# Substitutions in a minibinder against heme-degrading monooxygenase HmoB

Target, bacterial HmoB: MIVAMNCITVPENQVEEFERRFLQRERLLAKAPGFLRFDLLRRGRAGDYVVLTYWRSESDFRSWVKSDLFKRAHAREAERPLGGHSELRLYEVIDSESAAGSSFAALSPDDEHALGEALAN

Starting binder: SAAEEELREAIREARGDLDELREHKRAVDAGDADRAAEFDLQHMHYRLVRYKVILEDREKEGNSADVQELRSLFERADAIYQDLKARADQ

Predicted starting complex, target first:
Amino acid sequence: MIVAMNCITVPENQVEEFERRFLQRERLLAKAPGFLRFDLLRRGRAGDYVVLTYWRSESDFRSWVKSDLFKRAHAREAERPLGGHSELRLYEVIDSESAAGSSFAALSPDDEHALGEALAN
Amino acid sequence: SAAEEELREAIREARGDLDELREHKRAVDAGDADRAAEFDLQHMHYRLVRYKVILEDREKEGNSADVQELRSLFERADAIYQDLKARADQ
């Protein structure tokens, strides 16, 4: 399992418009093979956002990035561009824990351990 | 093949993106804030990420003239992107 962390910086005077556009976006990730979870994180009103996407494998993430769905999800908008920029980092998940009944409960610690052993063999 | 057409399309797109980044840089260098605001650096980043992924996969298979061209376009475009990003952080 990997996490793609996209750190987004937006000018403070554009944070309300950024959030509006992001929340109204076409929801294409759910169609991508291997997609597990999406989180949009905000740090106060500083214009610092983090998008976390969780994938079964790096191969699944790479296939999404190359897909026509990715191109459509990130197509240039007709509205005036927002300022800012982003930086992407990939992380391998090497440990995780979830509360009972959370969205991560579908993969128990035992299932994750067994999968890890099978892939190592 | 679909893989060859994907690569040729990416080259065409990357040429346009490099031209766009050069125009954006010229506006920033000139202090033309109105012109600079017409450019979308966030969506540009997503396109550059896509070219990088395409290149990494195709370079495992060989170093054709098209792969070399996309690599050259990507590196030039990414250099301008990183410069503009660093200036925006100041």

All structures and changes in binding described here are computed predictions, and none has been checked by experiment.

## E38Y

Binder Glu38, in helix 2, only grazes target Pro81. Tyrosine here is predicted to be tolerated, and the starting design remains the parent. Tyr38 rests against target Gln14, a contact that apparently adds little.

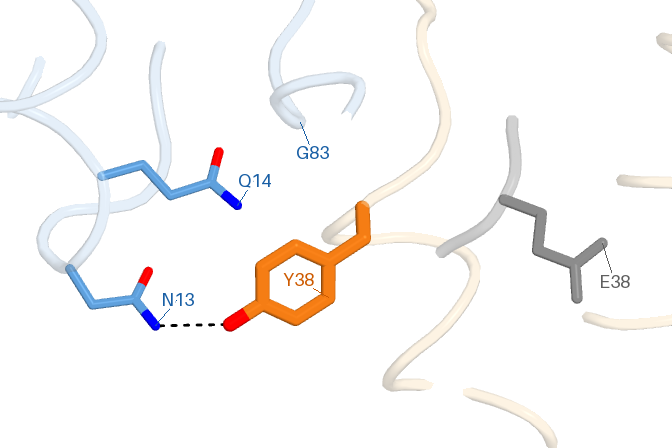
E38Y near target Asn13, Gln14 and Gly83, with the old binder overlaid on the new pose, the old side chain gray, the new one orange and target residues blue. Each close-up shows one of several predicted models, with close polar atoms joined by dashes; the text counts only contacts that most of the models share.

## E20D

Glu20, in binder helix 1, forms a salt bridge with Arg76 in a target loop. Predicted affinity is higher with aspartate, and this mutant becomes the parent. The shorter Asp20 keeps the charge but has no persistent target contact. The bridge seems dispensable, though the contacts do not explain the gain.

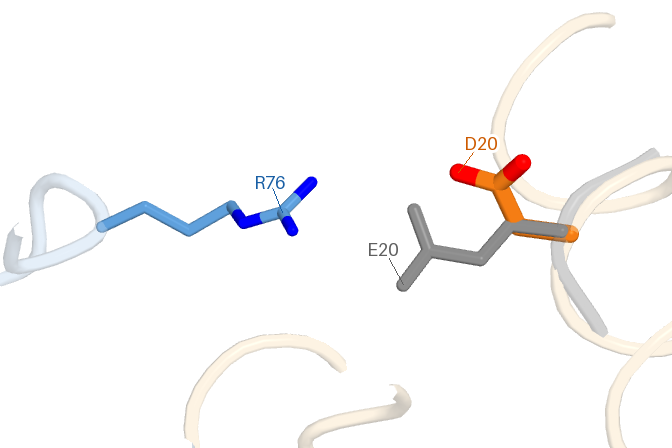
E20D with target Arg76.

## E13D and E38Y

In binder helix 1, Glu13 pairs with target Lys71, while Glu38 lightly brushes target Arg76 and Pro81. The modelled interface deteriorates, so the parent stays. Asp13 still bridges to Lys71, Tyr38 hardly meets Pro81, and binder Glu9 now lies near the like-charged target Asp68. Shortening residue 13 may shift the binder, but it is not tested alone.

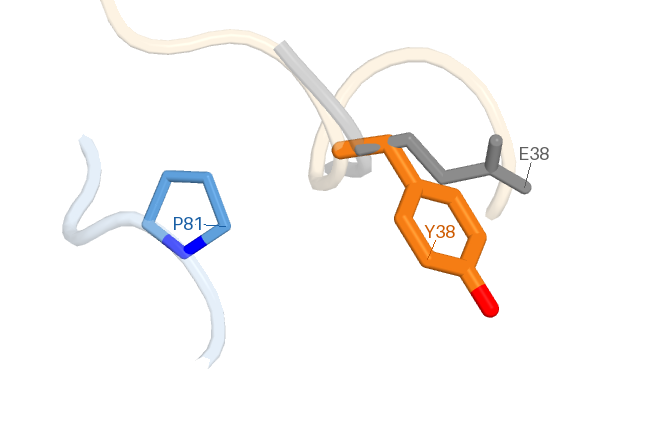
E38Y in the double mutant, with target Pro81.

## V53M

Val53, in binder helix 3, nestles against Arg62, Val65 and Lys66 of a target helix and makes a backbone hydrogen bond to Arg62. The substitution is predicted to be damaging and is dropped. Met53 keeps these contacts and also reaches target Phe61. A compact side chain probably fits this spot better than a long, flexible one.

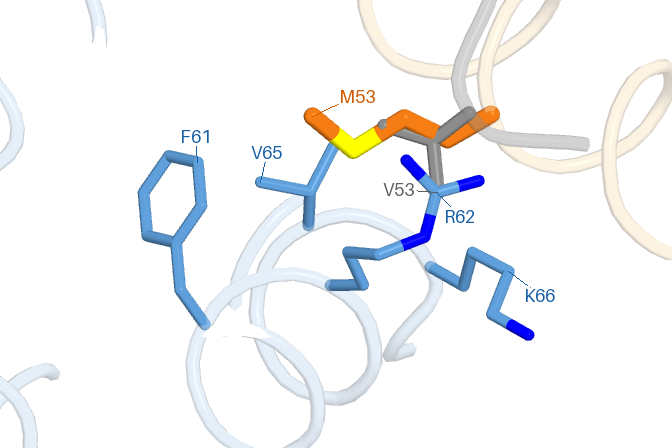
V53M with target Phe61, Arg62, Val65 and Lys66.

## Y46L

Binder Tyr46, in helix 3, lies against target Phe70 and His74. Predicted affinity is essentially unchanged, and the parent keeps tyrosine. Leu46 covers the same residues and adds target Leu88, suggesting that hydrophobic bulk can stand in for the aromatic ring.

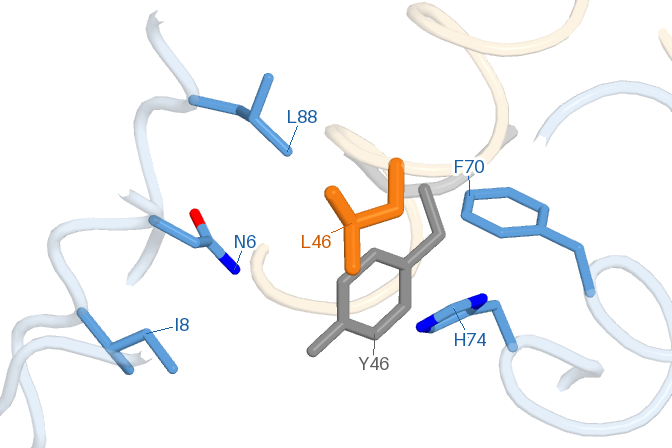
Y46L with target Asn6, Ile8, Phe70, His74 and Leu88.

## E9F and E13R

Glu9 and Glu13, one turn apart in binder helix 1, both form salt bridges with target Lys71. The result is a large predicted loss, and neither substitution is kept. Phe9 and Arg13 make no lasting contact with the target. Together they remove the acidic patch facing the lysine and put a positive charge in its place, a likely cause, although their separate shares are unknown.

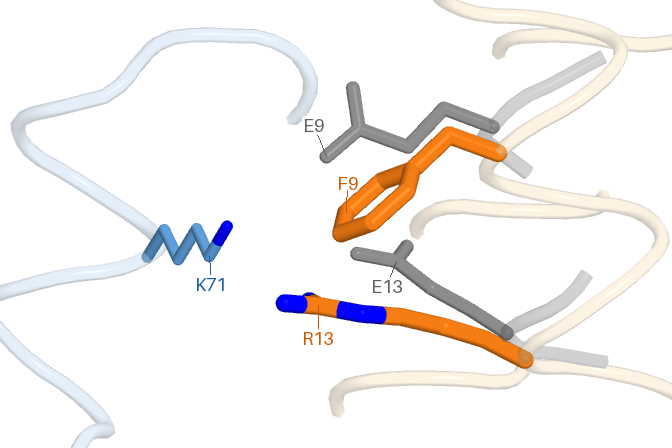
E9F and E13R with target Lys71.

## E9D

Here binder Glu9, a partner of target Lys71, is shortened while Glu13 is left intact. The change is predicted to be neutral, leaving the parent in place. Asp9 no longer holds a steady salt bridge, but its negative charge may still favor the nearby lysine.

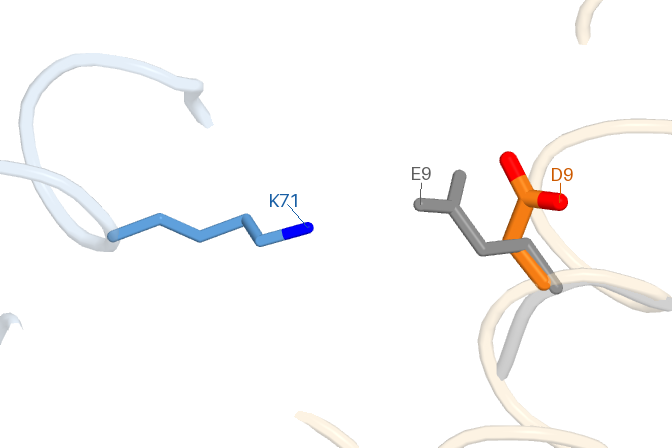
E9D with target Lys71.

## E9V

The same binder glutamate, bridged to target Lys71 in the parent, becomes valine. Predicted affinity is lower, and Glu9 stays. Val9 only skims Lys71, and binder His43 and His45 rearrange their contacts. Since aspartate is tolerated without the bridge, the loss may reflect the missing charge or valine's poor helix propensity.

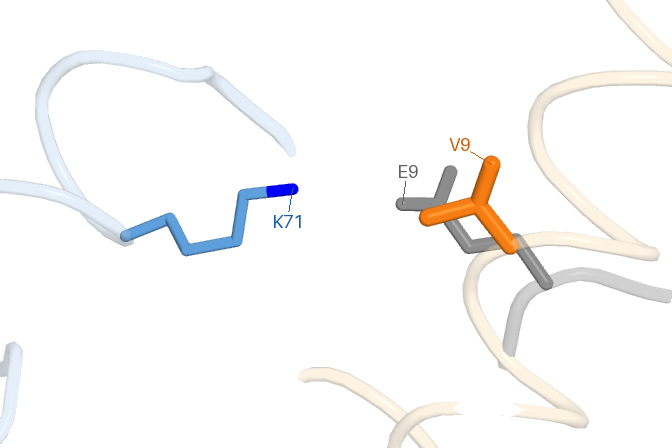
E9V with target Lys71.

## Q42V and R50N

Both positions are in binder helix 3. Gln42 sits against target Gly84 and His85. Arg50 lies along target Val65, Lys66 and the like-charged Lys71, hydrogen bonding to the backbone of the first two. The modelled interface deteriorates sharply, and the mutant is discarded.

Val42 keeps the packing, adding target Ile8 and a backbone hydrogen bond with Gly84. Asn50 retains only the bond to Val65, and binder Glu9 and Glu13 both lose Lys71. This side of the interface appears to loosen, but neither substitution can be singled out.

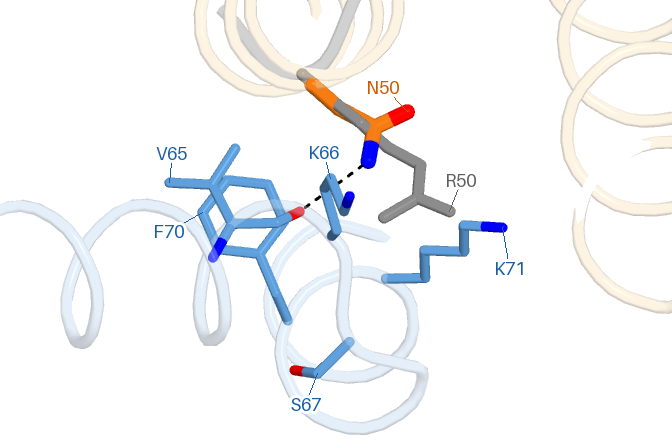
R50N with target Val65, Lys66, Ser67, Phe70 and Lys71.

## H45F and K85A

His45, in binder helix 3, lies across target strand residues Ser86, Glu87 and Leu88 and hydrogen bonds to Ser86. Lys85, in binder helix 4, touches target His85 and pairs with target Glu87. The combination is predicted to be advantageous and becomes the parent.

Phe45 covers the same stretch without the hydrogen bond, and Ala85 keeps the His85 contact without the salt bridge. Binder Gln42 gains hydrogen bonds to target Gly84, His85 and Ser86. A nonpolar ring and a smaller neighbor may let the binder settle against the strand, though the credit cannot be divided.

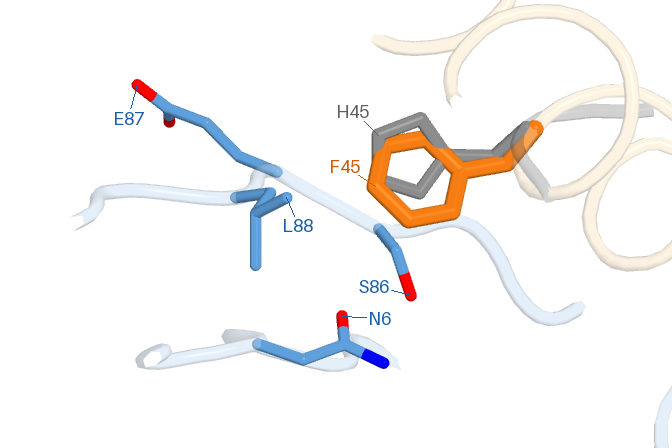
H45F with target Asn6, Ser86, Glu87 and Leu88.

## Y46A

In this parent, binder Tyr46 hydrogen bonds to target Asn6 as well as contacting Phe70 and His74. Alanine gives a predicted loss and is not retained. Ala46 still touches Phe70 and His74, but the Asn6 bond disappears, as does the backbone bond between binder Gln42 and target Gly84. Given the earlier tolerance of leucine, lost bulk is a likelier cause than the missing hydroxyl.

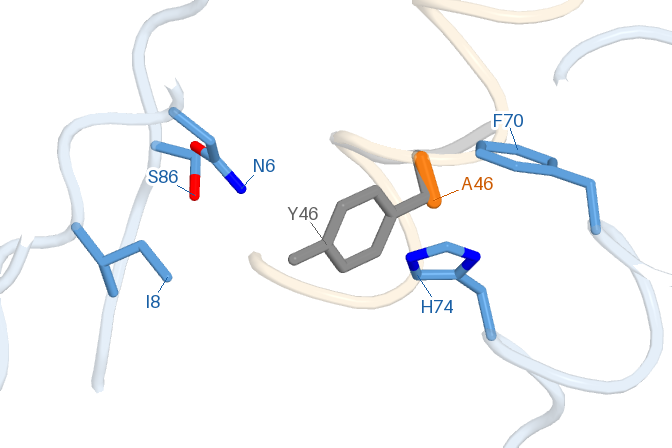
Y46A with target Asn6, Ile8, Phe70, His74 and Ser86.

## E56D and A85L

Glu56, in binder helix 3, forms a salt bridge with target Arg62, and binder Ala85 touches target His85. Predicted affinity is lower for this mutant, so the parent stands. Asp56 and Leu85 preserve those contacts, but binder Leu41 loses target His85 and Gln42 loses target Gly84. The branched leucine may crowd this region, or the shorter acid may pull the helix out of position.

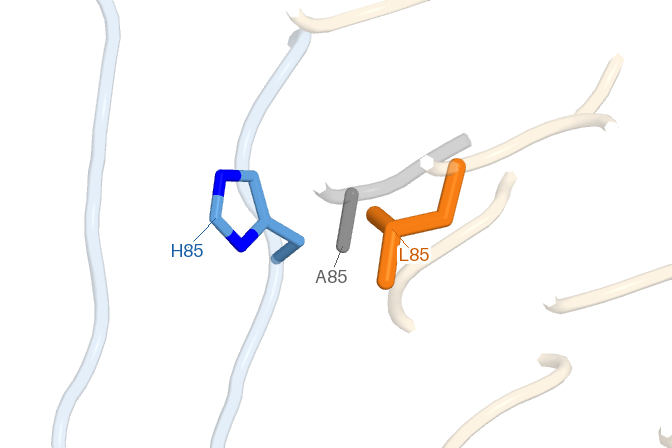
A85L with target His85.

## R50E and A85K

Binder Arg50 runs along target Val65, Lys66 and Lys71 and bonds to the Lys66 backbone, while binder Ala85 meets target His85. The pair is predicted to be tolerated, with no advantage, and the parent is unchanged.

Glu50 gives up the arginine's packing for a salt bridge with Lys71, and Lys85 restores the bridge to target Glu87. Binder Asp20 also pairs with target Arg76, but Glu9 loses Lys71 and binder Arg47 comes close to that lysine's like charge. The gains and losses plausibly cancel.

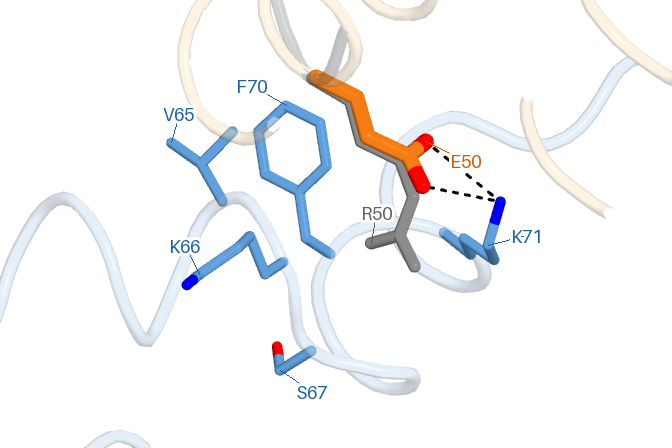
R50E with target Val65, Lys66, Ser67, Phe70 and Lys71.

## E6Q and A77G

Glu6, in binder helix 1, has only marginal contact with target Lys66, and Ala77, in binder helix 4, has no stable target contact. The modelled interface improves, and both substitutions are carried forward. Gln6 hydrogen bonds to the Lys66 backbone, Gly77 stays off the interface, and binder Val49 loses target Val65. Unlike a carboxylate, an amide can donate a hydrogen bond to a backbone carbonyl. That may explain the gain, but an indirect effect of glycine is not excluded.

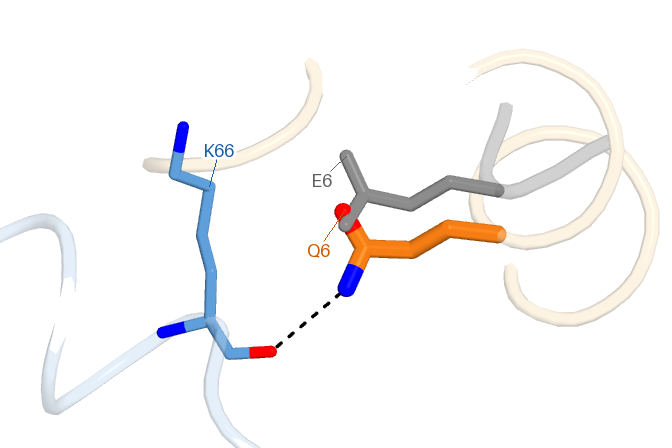
E6Q with target Lys66.

## L41H and Y81M

Leu41, in binder helix 3, leans on target His85, and Tyr81, in binder helix 4, hydrogen bonds to the backbone of target Ser86. This pair is predicted to be damaging and is set aside. His41 engages the target from Leu82 to Ser86, but Met81 makes no steady contact, and binder Gln42 loses its backbone-directed bonds to Gly84 and His85. The new contacts apparently fail to replace the old network.

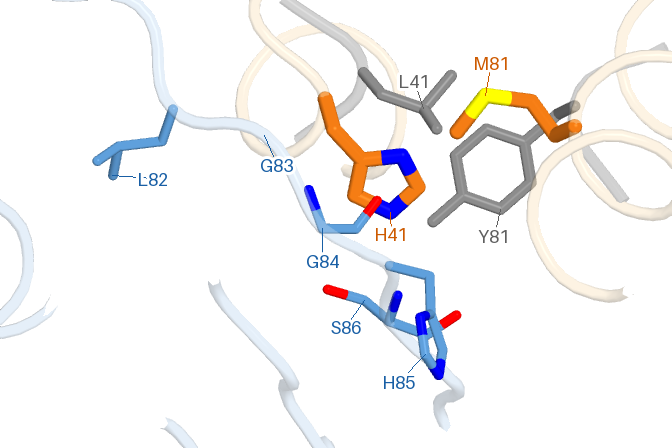
L41H and Y81M with target Leu82, Gly83, Gly84, His85 and Ser86.

## Y81L

Binder Tyr81, with its hydrogen bond to the target Ser86 backbone, is now replaced alone. Predicted affinity is lower, and tyrosine is kept. Leu81 has no persistent target contact, binder Leu41 moves from target His85 toward Leu82 and Gly83, and binder Gln42 loses Gly84. Neither leucine nor methionine offers a hydroxyl, which suggests that tyrosine helps hold the target strand and its preceding loop in register.

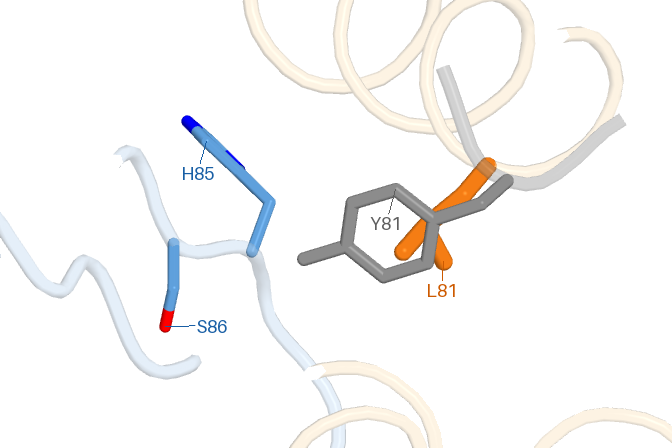
Y81L with target His85 and Ser86.

## The resulting design

The best design carries E6Q, E20D, H45F, A77G and K85A. Its predicted affinity is far higher than that of the starting binder, and its interface is modelled with confidence.

Final binder: SAAEEQLREAIREARGDLDDLREHKRAVDAGDADRAAEFDLQHMFYRLVRYKVILEDREKEGNSADVQELRSLFERGDAIYQDLAARADQ

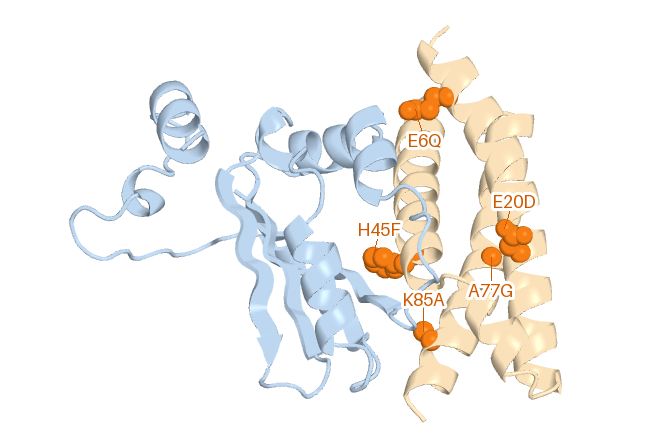
The final complex, with the target pale blue, the binder pale orange and the side chains that differ from the start as orange spheres.

## What HmoB wants from a binder

The predictions favor a binder whose helix 3 carries most of the interface. Position 46 needs bulk against target Phe70 and His74, from tyrosine or leucine, while position 53 prefers compact valine to methionine. Along the target strand, the favored combination is Phe45 over Ser86 to Leu88, a small Ala85 beside His85, and hydrogen bonds from Gln42 and Tyr81.

The target's basic helical residues call for acidic partners: binder Glu9 and Glu13 at Lys71, and Glu56 and Asp57 at Arg62, with Asp57 also reaching Lys66. Binder Arg50 and Gln6, the latter tested only with Gly77, bond to the nearby target backbone. Position 20 does better with aspartate, without a steady bridge to Arg76.

The models argue against stripping the negative charge from positions 9 and 13, shrinking position 46 to alanine, replacing Tyr81 with an aliphatic residue, or combining Val42 with Asn50. Added contacts alone are a poor guide to predicted affinity, especially when they displace the bonds around target Gly84 to Ser86.